# Reading a minibinder's interface with a deaminase

This site asks a binder to cover a surface rich in charge. A helix presents lysine and glutamate side by side, and nearby loops add aspartates and exposed backbone. Polar groups that lose their water need new partners, while the carbon-rich parts of the surface need a close fit. The target is 2-iminobutanoate/2-iminopropanoate deaminase, and the binder is a 68-residue miniprotein that meets it with strands and loops.

Target sequence: MKTVINTNNAPAPIGPYSQAIRAGNFLFASGQIAINPANGELVLDDIKTETKQVMENINAILTEAGIDFSHIVKTSIFLKDMQNFALVNEVYGTYFSDNFPARETVQVAALPKNVNVEITVTAFKP

Starting binder sequence: GLSAAEREAQLIQKARDVKAKLRAEGYEPELSVEYWTSDKGNKWALARVRYKDKQGRPAVPAFIRRLN

Predicted structure:
Amino acid sequence: MKTVINTNNAPAPIGPYSQAIRAGNFLFASGQIAINPANGELVLDDIKTETKQVMENINAILTEAGIDFSHIVKTSIFLKDMQNFALVNEVYGTYFSDNFPARETVQVAALPKNVNVEITVTAFKP
Amino acid sequence: GLSAAEREAQLIQKARDVKAKLRAEGYEPELSVEYWTSDKGNKWALARVRYKDKQGRPAVPAFIRRLN
Repeated sequence: MKTVINTNNAPAPIGPYSQAIRAGNFLFASGQIAINPANGELVLDDIKTETKQVMENINAILTEAGIDFSHIVKTSIFLKDMQNFALVNEVYGTYFSDNFPARETVQVAALPKNVNVEITVTAFKP
Repeated sequence: GLSAAEREAQLIQKARDVKAKLRAEGYEPELSVEYWTSDKGNKWALARVRYKDKQGRPAVPAFIRRLN
């Protein structure tokens, strides 16, 4: 069974996608960028603050689905500039305590709204 | 506009309102606030309200704001 996950505490979809889809025991979240859902504005102040907004948008989606970061099994991190890896990783790491998810990190030519970080997650909870 | 102290107070009050509502619904929420300063000198805060729902599932409503 496929269920749409939707919350006002994460950026609203502005195209043909859902914030996340639950399919059985799996949750698939759309890639998150640093839009503050309270006012619709980009949070690009510095890379660590940008990443924190991304992770909090993910948190809102997980919360709506009734799970947390410990249920994430896979993350994909997309960076405009790989030189930001260490700072992004520092913030990202604060959301996990152990049993870290599988992960890839890649540099891309561009990201939506010319942001510097996009992160998507897949979660599993039996 | 609002001062930094007023923005901080609004953020904390929003989190306290969420905490109070959850306590009234029978949950045991805990509120925490994290602060940091960006590379540009801007001050930020993140307020979190952590609880477990009636099925024991974790939930962490959270609010982030620039204070200045």

The structures are predicted, and every verdict on binding is computed from them rather than measured. Each variant makes its replacements in the incumbent, the best design so far, and is compared with it. All replacements are in the binder.

## The strands facing the target's helix and loops

Q: How does E34F/W44R, in strands 1 and 2, compare with the starting design?

A: It comes out far behind in the prediction. Binder E34 forms a salt bridge with target K52, while binder W44 covers target V43, D45 and T49 and hydrogen-bonds to D45. The variant cannot be placed reliably, and the blame cannot be divided between its replacements.

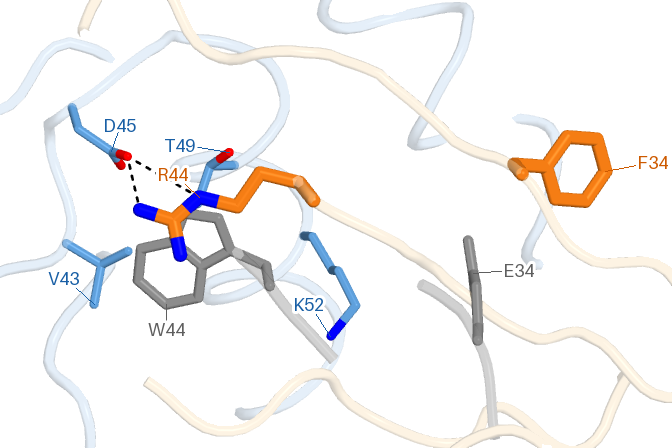
E34F/W44R near target V43, D45, T49 and K52, with old side chains gray, new ones orange and target residues blue. Only one of the repeated predictions is pictured each time, with dashes for its possible hydrogen bonds; the description keeps to bonds found in a majority of the models.

Q: What does W44S do on its own?

A: It is predicted to be very harmful, and no dependable binding arrangement emerges. Serine can hydrogen-bond, but is probably far too small to replace the tryptophan ring across target V43, D45 and T49.

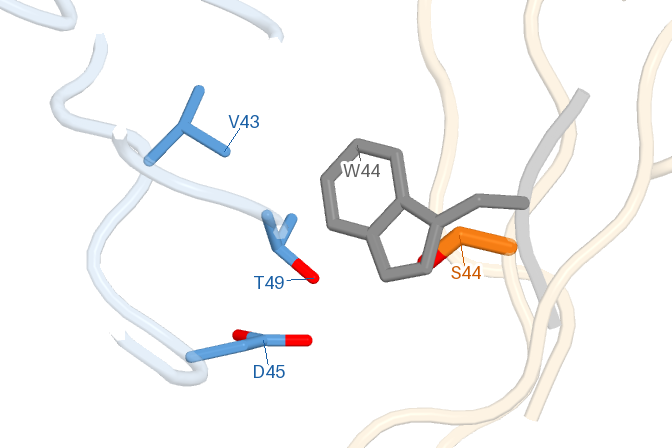
W44S with target V43, D45 and T49.

Q: What follows from I64V in strand 4?

A: The variant is inferior by the score. Isoleucine rests against target K52. The shorter valine gives that up, although its backbone hydrogen-bonds to target N36 and binder W36 gains packing against target T49. These gains apparently fail to compensate.

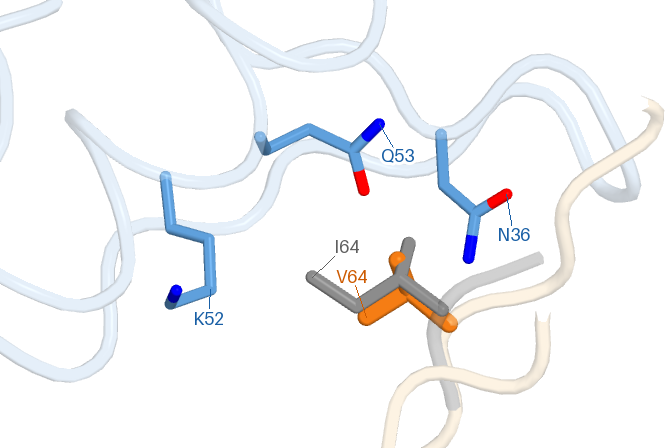
I64V with target N36, K52 and Q53.

Q: How does L46F/R57L, in strands 2 and 3, fare?

A: The pair is computed to be strongly unfavorable. In the incumbent, binder L46 lies against target K52 and E56, and binder R57 against target G66. The variant has no trustworthy placement, so this result singles out neither position.

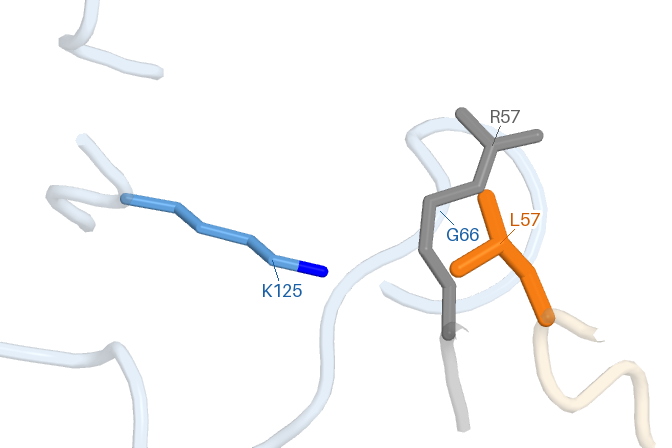
The R57L replacement with target G66 and K125.

Q: What happens with R57S?

A: It comes out ahead in the prediction and becomes the incumbent. Serine trades arginine's contact with target G66 for a hydrogen bond to target K125, and binder W36 gains packing against target T49. A small, neutral hydroxyl plausibly suits the lysine's neighborhood better than another long cation.

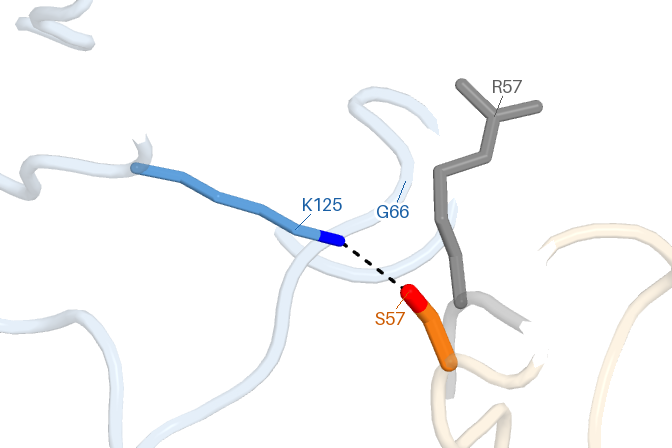
R57S with target G66 and K125.

Q: What is the effect of L46F alone?

A: The prediction puts it far behind, with no credible arrangement of the complex. Leucine sits against target K52 and E56, where a broad, rigid ring may not fit. This replacement could account for the earlier L46F/R57L result by itself.

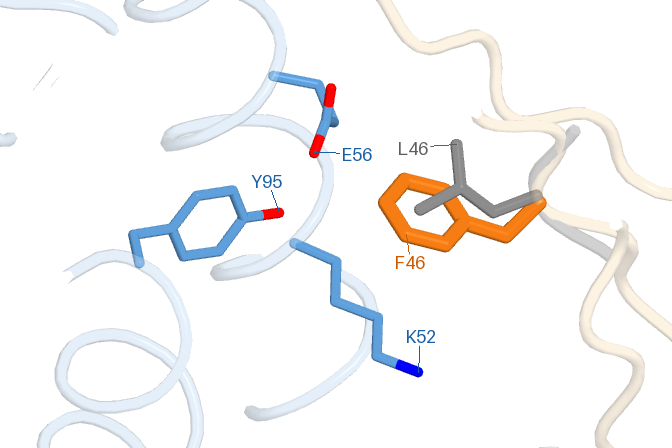
L46F with target K52, E56 and Y95.

Q: How does E34K perform in strand 1?

A: It is predicted to be severely harmful. The salt bridge to target K52 gives way to two neighboring positive charges, and binder L46 and I64 also lose their packing against K52. Repulsion probably unsettles the whole cluster.

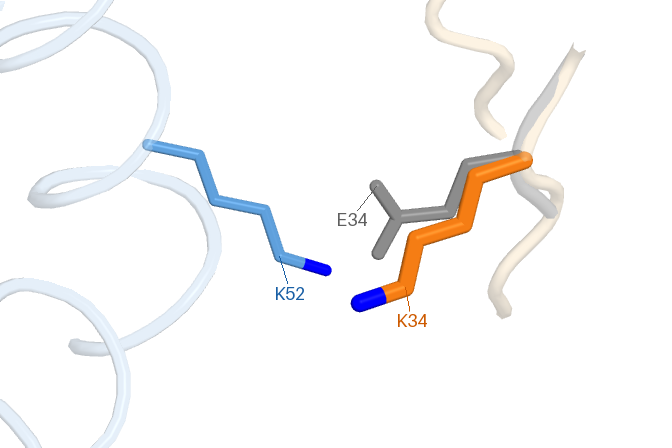
E34K with target K52.

## Strand 3 and the contacts along the helix

Q: What comes of K40Q/S57R, in the loop after strand 1 and in strand 3?

A: This variant is inferior by the score. Glutamine leans on target D45 as lysine does, while the restored arginine exchanges the hydrogen bond to target K125 for contact with target G66. Undoing R57S could explain the decline, leaving the part played by K40Q uncertain.

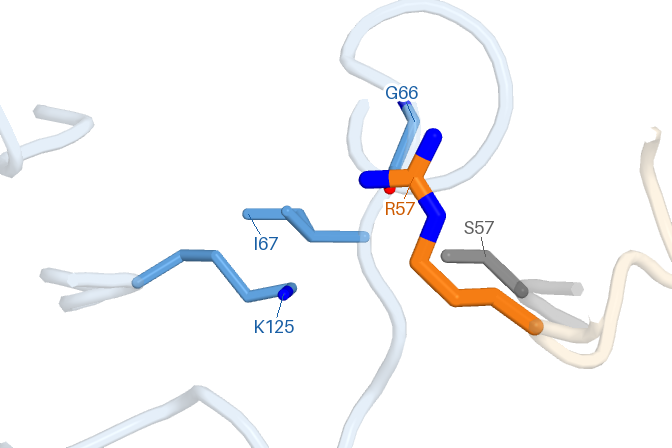
The S57R replacement with target G66, I67 and K125.

Q: What does A59R change in strand 3?

A: It is predicted to be harmless but no real help, and is not kept. Alanine only grazes target T63, whereas arginine hydrogen-bonds to the T63 backbone and lies along T63 and G66. The contacts do not explain why the extra reach brings no gain.

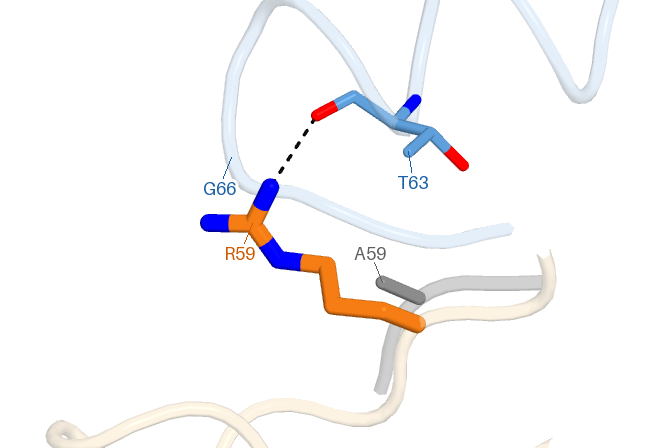
A59R with target T63 and G66.

Q: Where does E34Y stand against the incumbent?

A: It is computed to be highly unfavorable. Tyrosine merely brushes target K52, binder L46 loses its contact with that lysine, and binder S57 loses its hydrogen bond to target K125. Since neutral and positive replacements both do badly, the negative charge at 34 seems important.

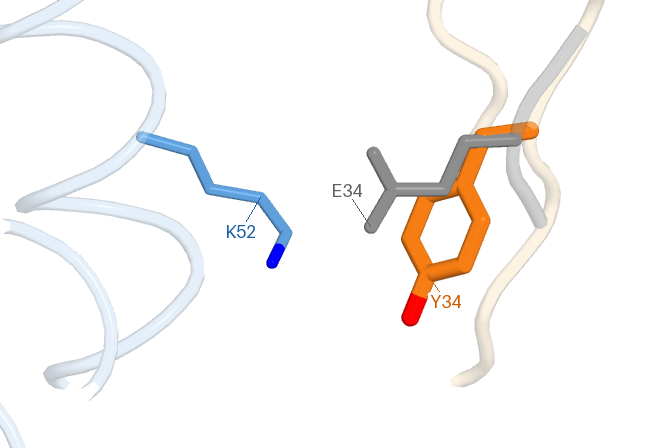
E34Y with target K52.

Q: What is the outcome of S57L?

A: It comes out behind in the prediction. Leucine's side chain cannot make serine's hydrogen bond to target K125, and it only skims target G66 and K125. Together with the arginine result, this suggests a position suited to a small polar group.

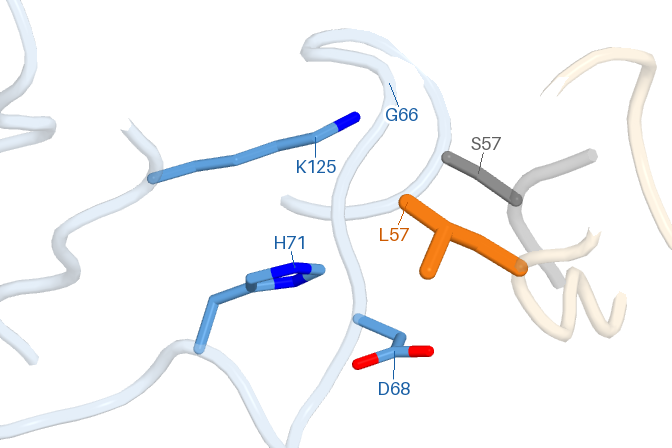
S57L with target G66, D68, H71 and K125.

Q: How does L46S turn out in strand 2?

A: By the score it is greatly inferior. Serine keeps no lasting contact with the target, abandoning K52 and E56. Binder S57 loses its bond to target K125, binder P58 leaves target D68, and binder D53 comes near the like charge of D68. With phenylalanine also poor, position 46 appears to need a medium-sized nonpolar side chain.

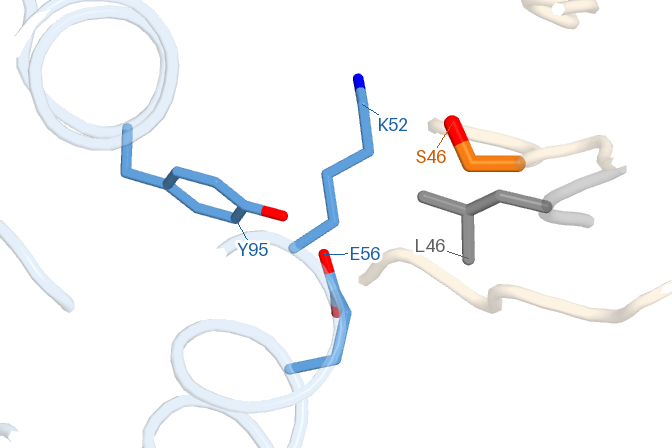
L46S with target K52, E56 and Y95.

## The patch around target D45

Q: What does W44H do in strand 2?

A: It is computed to be strongly unfavorable. Histidine retains the hydrogen bond to target D45 and the packing against D45 and T49, but loses target V43. The hydrogen bond is evidently not enough, and nonpolar coverage probably matters too.

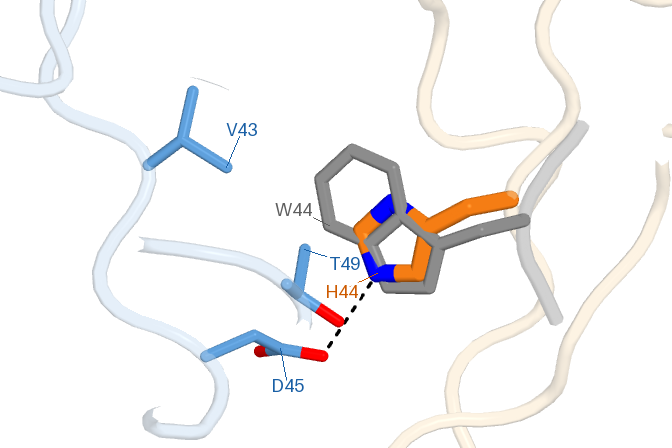
W44H with target V43, D45 and T49.

Q: And W44Y?

A: Tyrosine is predicted to be harmful, though less so than histidine. Like tryptophan, it meets target V43, D45 and T49 and hydrogen-bonds to D45. The contact pattern does not explain the gap, but tryptophan's broader ring may fill the patch more completely.

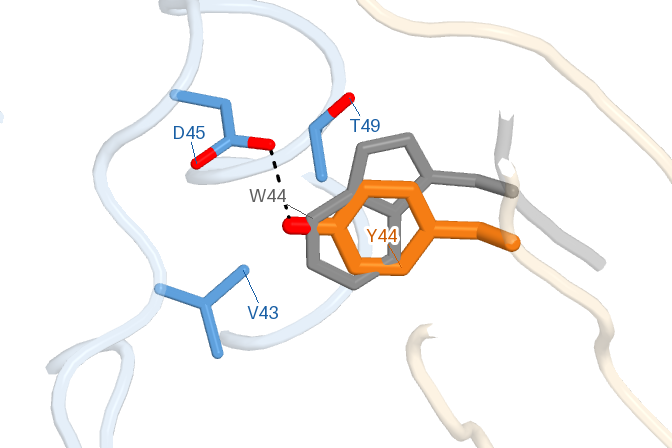
W44Y with target V43, D45 and T49.

Q: How does S38D/W44Y, in strands 1 and 2, compare?

A: It falls far behind in the prediction and cannot be positioned with confidence. In the incumbent, binder S38 hydrogen-bonds to target D45 beside target D46. W44Y alone costs less, so S38D appears to add damage, probably by putting a carboxylate next to those aspartates.

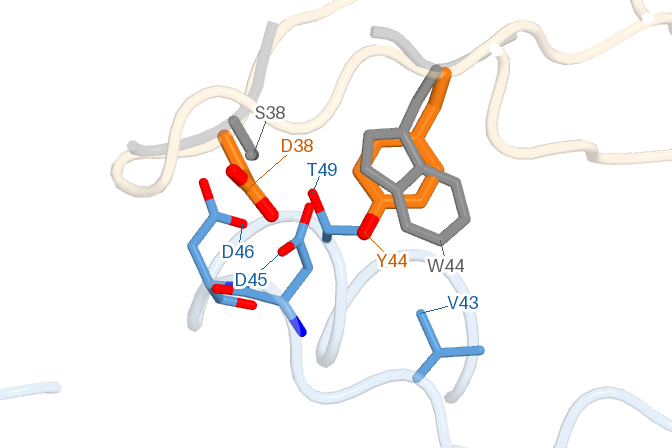
S38D/W44Y, laid onto the earlier design's pose, with target V43, D45, D46 and T49.

## The loop at target G66 and the binder's outer strands

Q: What results from S32T/D53N, in strands 1 and 2?

A: The pair is superior by the score and is carried forward. Neither serine nor threonine at 32 holds a steady target contact. Binder D53 only grazes target G66, whereas asparagine hydrogen-bonds to its backbone. An amide can donate a bond that a carboxylate cannot, which may explain the gain, but neither replacement is tested alone.

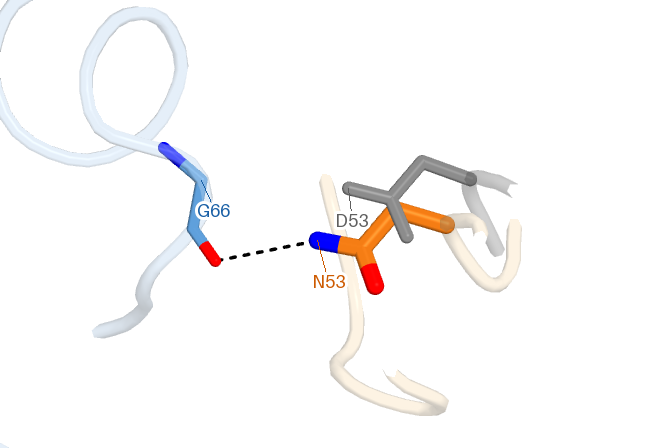
The D53N replacement with target G66.

Q: What is the effect of P58E in strand 3?

A: It is predicted to be helpful and joins the incumbent. Residue 58 stays against target D68 and adds a hydrogen bond to it through its own backbone. Binder S57 now bonds to the target's G66 backbone and nestles against I67. Since both glutamate and D68 are acidic, the benefit more likely comes from freeing the backbone NH that proline lacks than from charge.

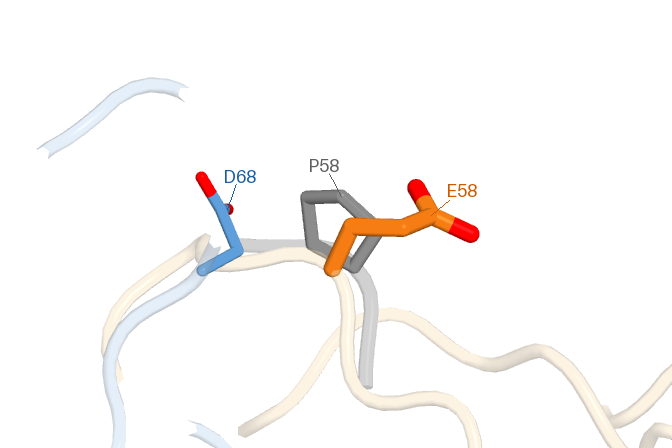
P58E with target D68.

Q: How does K40R/S57L, in the loop and strand 3, fare?

A: The combination is computed to be very unfavorable. Arginine keeps lysine's contact with target D45 and adds a bond to its backbone. Leucine gives up serine's contacts with target G66 and I67 for H71 and K125, and binder N53 loses its bond to G66. Disruption along this target loop fits the earlier S57L result, though K40R may contribute.

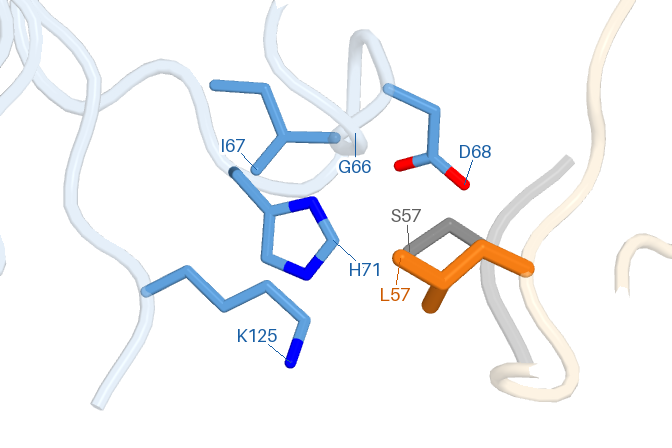
The S57L replacement with target G66, I67, D68, H71 and K125.

Q: What does I64Y bring to strand 4?

A: It comes out about level in the prediction, so isoleucine stays. In this incumbent, I64 only lightly meets target N36, K52 and Q53. Tyrosine lies against K52 and Q53, hydrogen-bonds to the target's T49 backbone, and bonds through its own backbone to N36. Why this yields no advantage is unclear from the contacts.

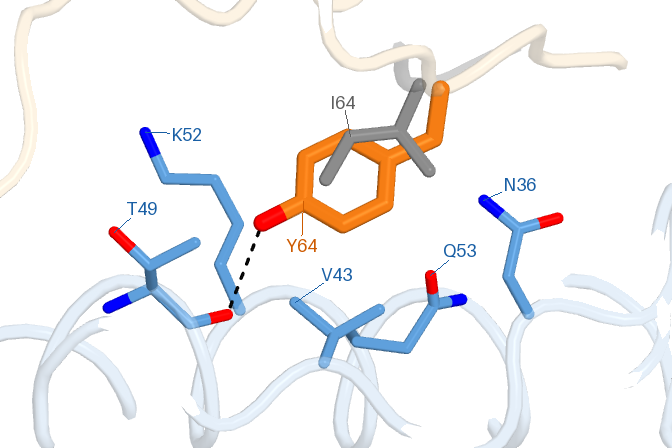
I64Y with target N36, V43, T49, K52 and Q53.

## What the target asks of a binder

The best design carries S32T/D53N/R57S/P58E. It is far ahead of the start in the prediction, and its interface is modelled with confidence.

Final binder sequence: GLSAAEREAQLIQKARDVKAKLRAEGYEPELTVEYWTSDKGNKWALARVRYKNKQGSEAVPAFIRRLN

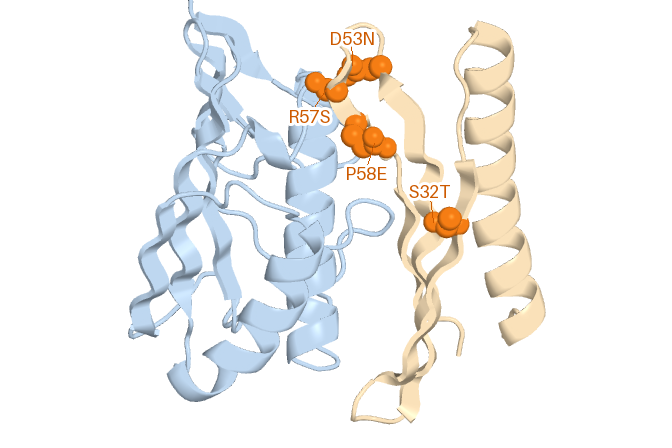
The whole final complex, with the target pale blue, the binder pale orange and side chains that differ from the start as orange spheres.

The predictions favor an acidic binder residue at 34 opposite target K52, a leucine-sized nonpolar group at 46 against target K52 and E56, and tryptophan at 44 across target V43, D45 and T49. Binder S38 and N42 supply neutral hydrogen-bonding partners for target D45. Binder W36 against target T49 and K52, and binder R48 paired with target E56, persist in the models but are never varied.

Along target G66 to D68, the predictions favor hydrogen bonds involving backbone, with a small polar serine at binder position 57, a residue with a free backbone NH at 58, and possibly asparagine at 53. They disfavor losing the negative charge at 34, smaller side chains at 44, serine or phenylalanine at 46, arginine or leucine at 57, valine at 64 and probably an acid at 38. Larger side chains at 59 and 64 add contacts without a predicted gain.